# Changing an antibody Fv against a Pseudomonas ImpA N-terminal domain-containing protein

Target sequence: MSEVEGLITRLQQCADGFRLGHDVEAAMTMVQLIEAAQAVIDSAAPEQRQDWEALLGLMFECQQGQNWLALADYLQYECVELLRCVGIR

Starting Fv, each chain numbered sequentially: VH: EVQLVESGGGLVQPGGSLRLSCAASGYTISDRKMNWVRQAPGKGLEWVGMINPRIDRTRYNQKFKDRFTISVDKSKNTLYLQMNSLRAEDTAVYYCARTLRPGPLNQFDYWGQGTLVTVSS VL: DIQMTQSPSSLSASVGDRVTITCRASKTINNFLAWYQQKPGKAPKLLIYSASSLQSGVPSRFSGSGSGTDFTLTISSLQPEDFATYYCQQSRSLPLTFGQGTKVEIK

Computed backbone of the complex, before any changes:
Amino acid sequence: MSEVEGLITRLQQCADGFRLGHDVEAAMTMVQLIEAAQAVIDSAAPEQRQDWEALLGLMFECQQGQNWLALADYLQYECVELLRCVGIR
Amino acid sequence: EVQLVESGGGLVQPGGSLRLSCAASGYTISDRKMNWVRQAPGKGLEWVGMINPRIDRTRYNQKFKDRFTISVDKSKNTLYLQMNSLRAEDTAVYYCARTLRPGPLNQFDYWGQGTLVTVSS
Amino acid sequence: DIQMTQSPSSLSASVGDRVTITCRASKTINNFLAWYQQKPGKAPKLLIYSASSLQSGVPSRFSGSGSGTDFTLTISSLQPEDFATYYCQQSRSLPLTFGQGTKVEIK
Repeated sequence: MSEVEGLITRLQQCADGFRLGHDVEAAMTMVQLIEAAQAVIDSAAPEQRQDWEALLGLMFECQQGQNWLALADYLQYECVELLRCVGIR
Repeated sequence: EVQLVESGGGLVQPGGSLRLSCAASGYTISDRKMNWVRQAPGKGLEWVGMINPRIDRTRYNQKFKDRFTISVDKSKNTLYLQMNSLRAEDTAVYYCARTLRPGPLNQFDYWGQGTLVTVSS
Repeated sequence: DIQMTQSPSSLSASVGDRVTITCRASKTINNFLAWYQQKPGKAPKLLIYSASSLQSGVPSRFSGSGSGTDFTLTISSLQPEDFATYYCQQSRSLPLTFGQGTKVEIK
């Protein structure tokens, strides 16, 4: 299993944690996963890095507004999509 | 080459229903978010809604909630818009449009030619 | 909903003129802004994405600038084929919203 695929699996599990109402525990895990994702994105093309920064902003707005379901969607789908694009390269 | 071709427009009476199709070619439709955008005659552009076909997740302009339904048939590489309870104000050219790339940007690199829906008694 | 206001609503200019169209968002949208060109009877065409990035195949006389709430589309030397209506679109928040359009006419 590639390091990126392992990260993707953990992001999806973190999103499930938010959907199940384990928002404090999921939020703590999310910080670690975002740091790991950042390391992958740091070697990506400039537009992918820009998209990542935009996505972080959207997710932090969700966290501040306690919109945990929208945050889970970003983790499970947009984050995963971006990481898969970088991993293919 | 990516192409989007809408069909299914026509004349319908108020209260009627109509289903629009958008046939995609040159890419796999589940690889991108897909959108419906409409334009009333002589007016500007109005976003109707979108679908992420990979996860079958739809989002709608709340103006159309409960009347319009977006779906994708992956085996036919085709996007649909089901419109119910149509009103004169729904008269417009309806475009399908593809997101530029995966991710959060939601800006559209390819548009179909549009299909005209006329709601008139 | 984020409202997008374009200025001017229409303009007339001569071939070779520098044309500037502005778009203002009612809330910050960072760089989540696109510009489209629409010719009569045709679908919109993407010109600029992410506020300032030129779409492939679009002439370099088109450029976009701005961030936050105030954005500008510039045509550095207007050509006859640039007669069209131009729309900005924000994608920071749902619903996705467009400006009301700016019609550019050749004098």

Every structure and outcome here reflects a computed view of the interface, not a laboratory measurement.

## Trial 1: heavy-chain p.Asn52Trp + p.Arg101Tyr

Heavy-chain Asn52, in CDR-H2, hydrogen-bonds to target Glu81. Arg101, in CDR-H3, lies against target Glu47 and forms salt bridges with it and Asp51. I'd call this pair a heavy loser for predicted binding, so the starting design remains the template.

The variant has no reliable placement on the target. Losing a positive charge beside acidic residues could be responsible, as could tryptophan's bulk; this trial cannot separate them.

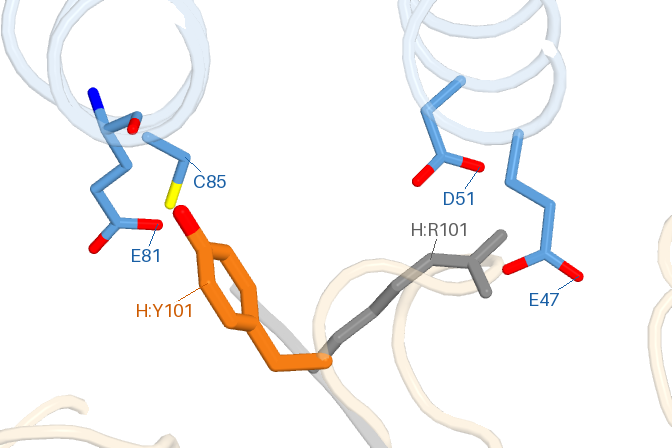
Heavy-chain p.Arg101Tyr overlaid on the template's pose near target Glu47 and Asp51, with the old side chain gray, the new one orange and target residues blue. Here and below, any dashes link polar atoms that lie close in one sampled model; only those that persist from model to model count as bonds in the text.

## Trial 2: heavy-chain p.Pro104Lys

Heavy-chain Pro104, in CDR-H3, rests on target Asp51 and Leu55. The variant's predicted affinity comes out behind the template's, and the change is dropped.

No dependable pose emerges. Lysine might in principle pair with Asp51, but proline's compact ring and restrained backbone probably matter more here.

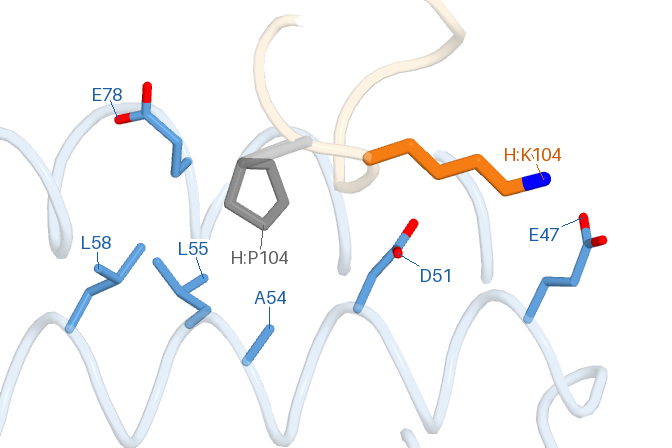
Heavy-chain p.Pro104Lys overlaid on the template's pose near target Asp51, Ala54 and Leu55.

## Trial 3: light-chain p.Leu96Phe

Light-chain Leu96, in CDR-L3, makes no consistent contact with the target. Predicted affinity after the change turns out higher, and this variant becomes the template.

Phenylalanine makes no consistent contact either, and heavy-chain Lys33 loses its salt bridge to target Glu78, so the contacts don't explain the gain. This position commonly lies where the two variable domains meet, and the ring may help support the loops.

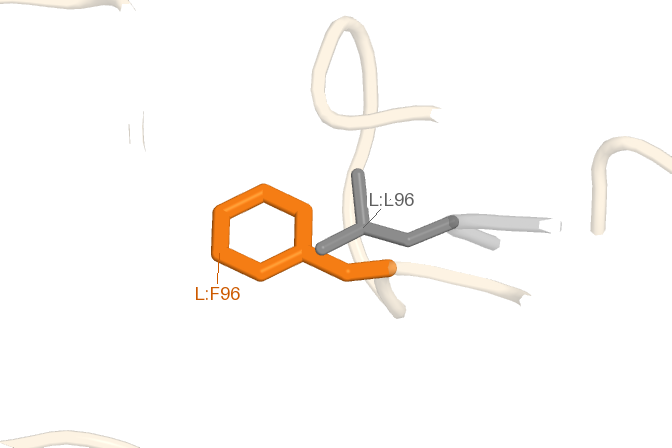
Light-chain p.Leu96Phe, with no target residue near enough to draw.

## Trial 4: heavy-chain p.Arg57Val + p.Pro102Lys + light-chain p.Tyr49Lys

Heavy-chain Arg57, in CDR-H2, pairs with target Asp73 and Glu78 and leans on Tyr77. Heavy-chain Pro102, in CDR-H3, touches target Glu81 and Cys85, while light-chain framework Tyr49 hydrogen-bonds to target Glu47. Engineered into the template, these changes are predicted to loosen binding greatly, and none is kept.

The Fv no longer docks convincingly. Valine cannot form salt bridges, and the lysines replace rings that touched the target, but no single change can be blamed.

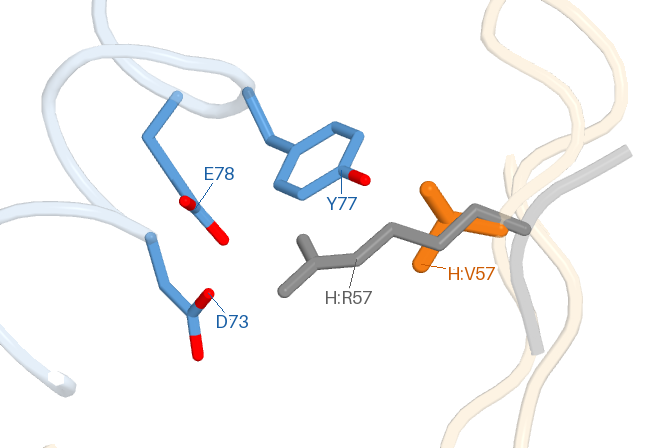
Heavy-chain p.Arg57Val overlaid on the template's pose near target Asp73, Tyr77 and Glu78.

## Trial 5: light-chain p.Phe32Leu

Light-chain Phe32, in CDR-L1, covers target Ala54 and Leu58. If tested, the leucine variant is expected to fall far behind the template, which stays as it is.

Its placement is uncertain. Leucine is still hydrophobic but offers less surface, and this template seems to depend on the ring's broader coverage.

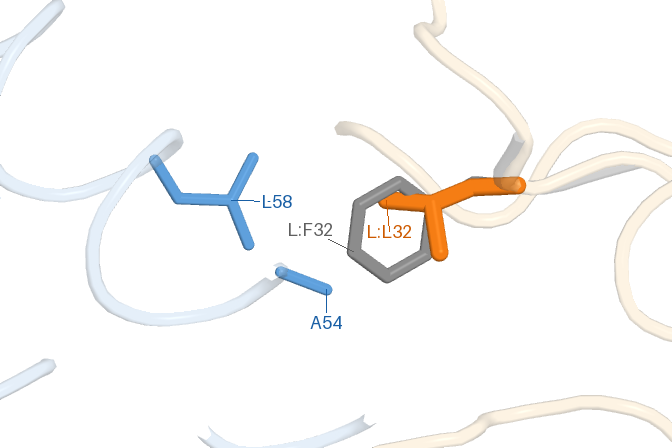
Light-chain p.Phe32Leu overlaid on the template's pose near target Ala54 and Leu58.

## Trial 6: heavy-chain p.Asn52Arg + light-chain p.Phe32Leu

In the template, heavy-chain Asn52 only grazes target Glu81, and light-chain Phe32 still covers target Ala54 and Leu58. The modeled complex suggests that this pair tightens binding greatly, and it becomes the template.

The pose shifts. Arg52 forms salt bridges with target Asp73 and Glu78 and lies against Tyr77, while Leu32 keeps only target Leu58. Heavy-chain Lys33 regains target Glu78 and touches Tyr77, heavy-chain Arg54 pairs with target Glu81, and heavy-chain Arg57 leaves Tyr77.

Since p.Phe32Leu alone fares badly on the same template, the rescue belongs to Arg52, whose long, charged side chain plausibly anchors CDR-H2 on the acidic patch. Whether leucine helps or is merely tolerated remains open.

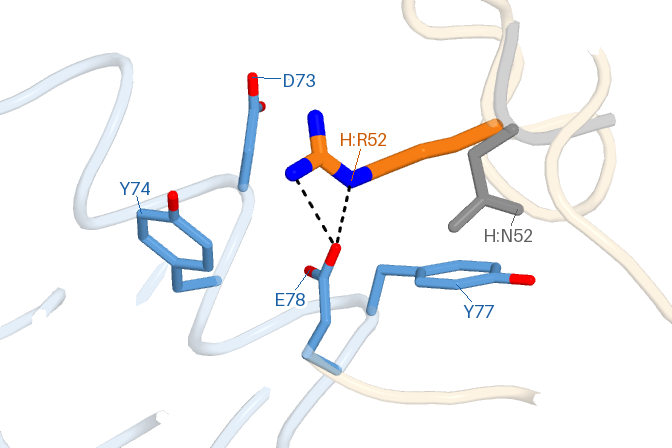
Heavy-chain p.Asn52Arg near target Asp73, Tyr77 and Glu78, with the earlier binder overlaid on the variant's pose.

## Trial 7: heavy-chain p.Leu100Lys

Heavy-chain Leu100, in CDR-H3, has no lasting target contact. I'd call lysine here a loser for predicted binding, and leucine stays.

Lysine finds no partner either. Heavy-chain Ile55 moves from target Tyr77 to Asp73, and heavy-chain Arg57 stops leaning on target Arg19. The cost looks indirect, perhaps from disturbed packing among the loops.

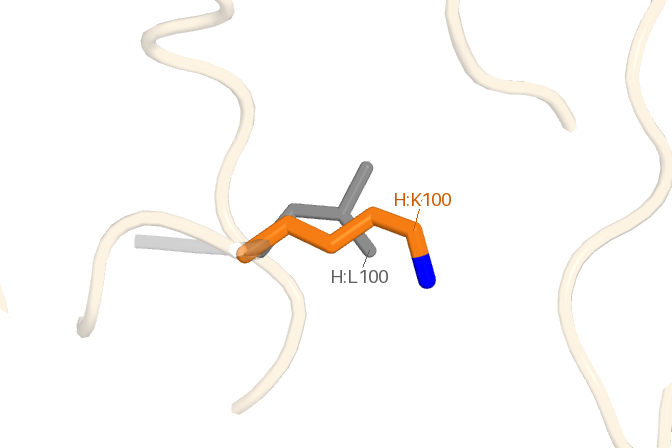
Heavy-chain p.Leu100Lys, with no target residue near enough to draw.

## Trial 8: heavy-chain p.Arg101Tyr

Heavy-chain Arg101 still bridges target Glu47 and Asp51. With tyrosine as the only change, computed affinity comes out far behind the template's, so arginine is retained.

No credible pose is found. Tyrosine can pack and hydrogen-bond but brings no positive charge to these carboxylates, which could be enough to explain the first trial too.

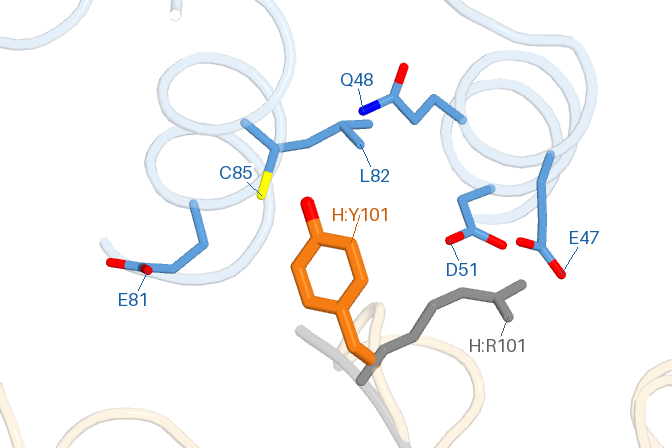
Heavy-chain p.Arg101Tyr overlaid on the template's pose near target Glu47, Asp51 and Glu81.

## Trial 9: heavy-chain p.Pro104Lys

Heavy-chain Pro104 still rests on target Asp51 and Leu55, now in the template carrying Arg52. Predicted affinity with lysine turns out much lower, and proline stays.

Docking is again unreliable. The added CDR-H2 contacts apparently cannot make up for losing proline's shape, even on this acidic surface.

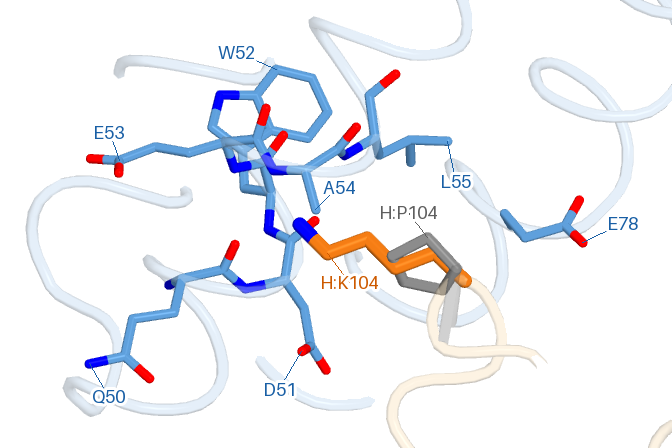
Heavy-chain p.Pro104Lys overlaid on the template's pose near target Asp51, Ala54 and Leu55.

## Trial 10: heavy-chain p.Arg52Thr

Heavy-chain Arg52 bridges target Asp73 and Glu78 and lies against Tyr77. Put into the template, threonine is predicted to loosen binding greatly, and it is discarded.

Thr52 makes no stable target contact, and the pose shifts. Heavy-chain Arg57 picks up target Tyr77 and Glu78, but heavy-chain Lys33 loses Tyr77 and heavy-chain Arg54 loses Glu81. Like asparagine, threonine is short and neutral, which suggests that the position needs reach and charge.

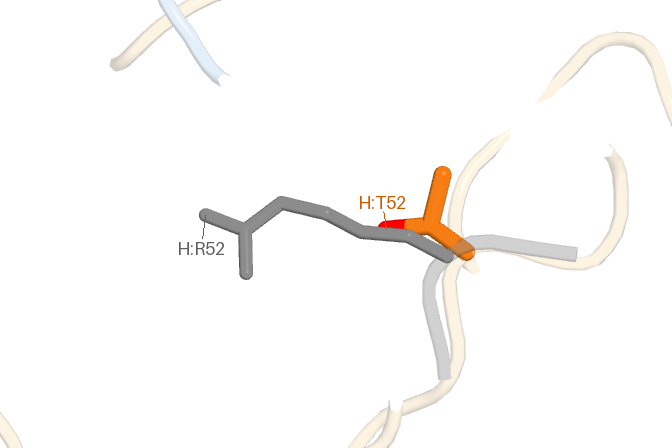
Heavy-chain p.Arg52Thr, with the earlier binder overlaid on the variant's pose and no target residue near enough to draw.

## Trial 11: heavy-chain p.Ile55Gln

Heavy-chain Ile55, in CDR-H2, sits against target Gln76 and Tyr77. The glutamine variant is expected to test far behind the template and is not carried forward.

Gln55 keeps only Tyr77. On the heavy chain, Arg57 gains a hydrogen bond and packing with target Tyr77, and the Gly103 backbone bonds to target Glu81, but Lys33 loses Tyr77 and Arg54 loses Glu81. A branched, nonpolar side chain probably seats this loop better than a flexible amide.

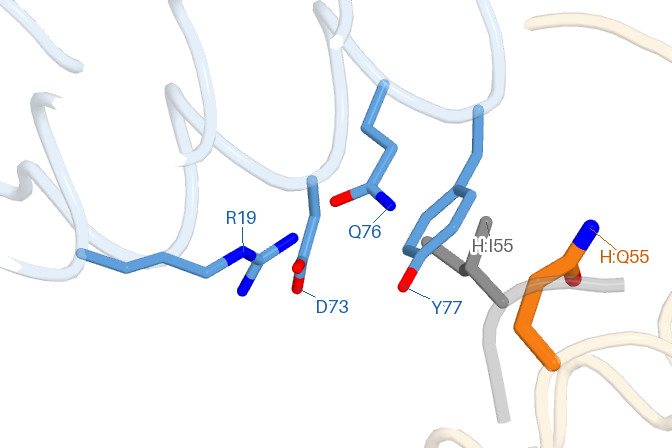
Heavy-chain p.Ile55Gln near target Asp73, Gln76 and Tyr77.

## Trial 12: heavy-chain p.Asp31Ile

Heavy-chain Asp31, in CDR-H1, just brushes target Tyr77. The modeled complex suggests that isoleucine loosens binding greatly, so the template stands.

Ile31 has no persistent target contact, and heavy-chain Arg57 loses its packing against target Arg19. Such small differences don't account for so large a drop.

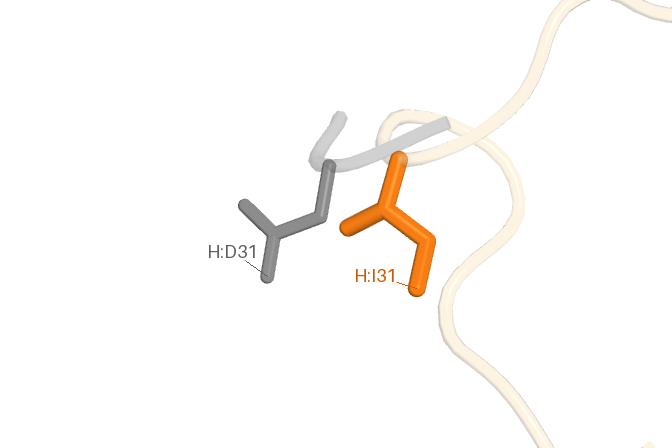
Heavy-chain p.Asp31Ile, with no target residue near enough to draw.

## Trial 13: heavy-chain p.Lys33Glu + p.Pro104Val + light-chain p.Ser93Gly

Heavy-chain Lys33, in CDR-H1, touches target Tyr77 and pairs with Glu78, and heavy-chain Pro104 rests on target Asp51 and Leu55. Light-chain Ser93, in CDR-L3, skims target Glu61. I'd call this combination a heavy loser for predicted binding, and it is dropped.

There is no trustworthy pose. Glutamate would likely repel Glu78, and valine and glycine could both relax their loops, but the effects cannot be disentangled.

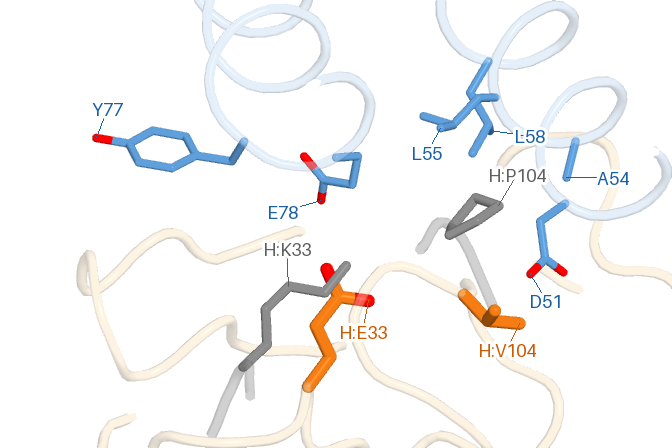
Heavy-chain p.Pro104Val + p.Lys33Glu near target Asp51, Leu55, Tyr77 and Glu78.

## Trial 14: heavy-chain p.Arg54Lys + p.Gln107Ile + light-chain p.Leu94Pro

Heavy-chain Arg54, in CDR-H2, touches target Tyr77 and pairs with Glu81, close to the like-charged target Arg84. Neither heavy-chain Gln107, in CDR-H3, nor light-chain Leu94, in CDR-L3, steadily contacts the target. The variant's predicted affinity comes out ahead, making it the template.

Lys54 keeps arginine's contacts and its proximity to Arg84. Ile107 has no steady partner, and Pro94 grazes target Leu58 and Tyr74. On the light chain, Leu32 moves from target Leu58 to Ala54, Arg92 gains target Gly57, and Tyr49 loses its bond to target Glu47. Heavy-chain Arg59 loses its salt bridge to target Asp73. Proline may stiffen CDR-L3, but the contacts give no clear explanation, and credit goes to the set.

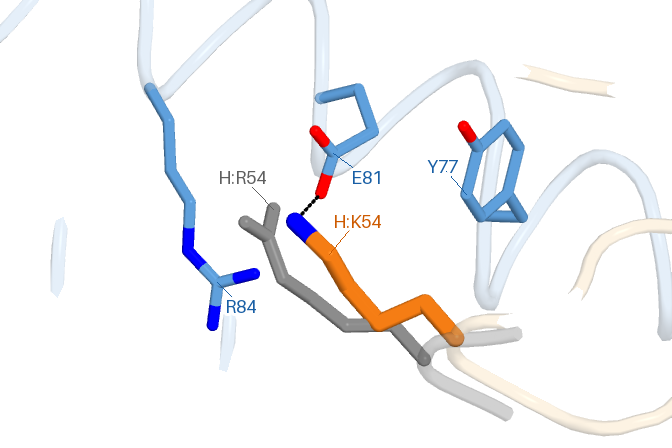
Heavy-chain p.Arg54Lys near target Tyr77, Glu81 and Arg84.

## Trial 15: heavy-chain p.Arg101His

Heavy-chain Arg101 continues to bridge target Glu47 and Asp51. Predicted affinity with histidine turns out much lower, leaving the template unchanged.

The complex has no well-defined pose. Histidine is shorter and mostly uncharged at neutral pH, so, like tyrosine, it presumably cannot sustain the salt bridges.

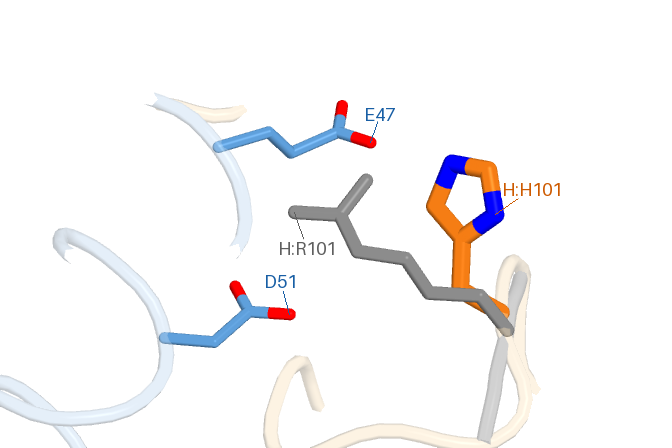
Heavy-chain p.Arg101His overlaid on the template's pose near target Glu47 and Asp51.

## The final design

The best design comes from trial 14. It carries heavy-chain p.Asn52Arg + p.Arg54Lys + p.Gln107Ile and light-chain p.Phe32Leu + p.Leu94Pro + p.Leu96Phe, and is predicted to bind far better than the start, with a confidently modeled interface.

Final sequence: VH: EVQLVESGGGLVQPGGSLRLSCAASGYTISDRKMNWVRQAPGKGLEWVGMIRPKIDRTRYNQKFKDRFTISVDKSKNTLYLQMNSLRAEDTAVYYCARTLRPGPLNIFDYWGQGTLVTVSS VL: DIQMTQSPSSLSASVGDRVTITCRASKTINNLLAWYQQKPGKAPKLLIYSASSLQSGVPSRFSGSGSGTDFTLTISSLQPEDFATYYCQQSRSPPFTFGQGTKVEIK

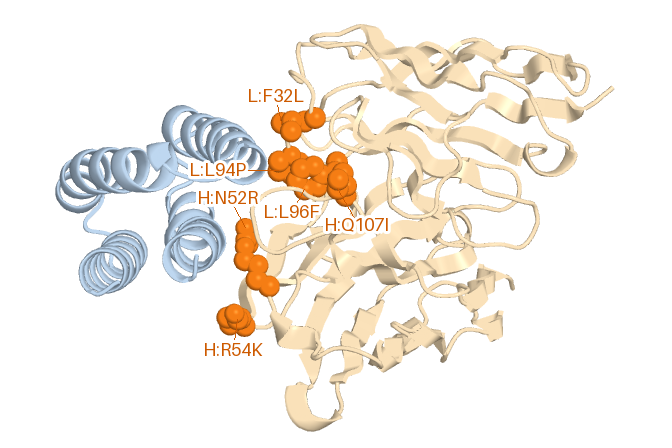
The whole final complex, with the target pale blue, the binder pale orange and side chains that differ from the start as orange spheres.

## What this target wants

The predictions favor long, positively charged side chains facing the target's acidic helices. The best-supported are heavy-chain Arg52, against target Asp73 and Glu78, and heavy-chain Arg101, against target Glu47 and Asp51. Heavy-chain Lys33, Lys54 and Arg57 add salt bridges to target Glu78, Glu81 and Asp73, respectively, and light-chain Arg92 pairs with target Glu61.

Among these charges, the models prefer nonpolar packing: heavy-chain Ile55 on target Gln76 and Tyr77, heavy-chain Pro104 on target Asp51 and Leu55, and a hydrophobic light-chain residue 32 near target Ala54, where leucine suffices only alongside Arg52. Light-chain Phe96 is favored without steady target contact.

The predictions argue against short, neutral residues at heavy-chain 52, tyrosine or histidine at 101, glutamine at 55 and isoleucine at 31. Nor do they reward positive charge everywhere: lysine at heavy-chain 100 or 104 lowers predicted binding, so charge seems useful where it reaches a carboxylate without sacrificing packing or loop shape.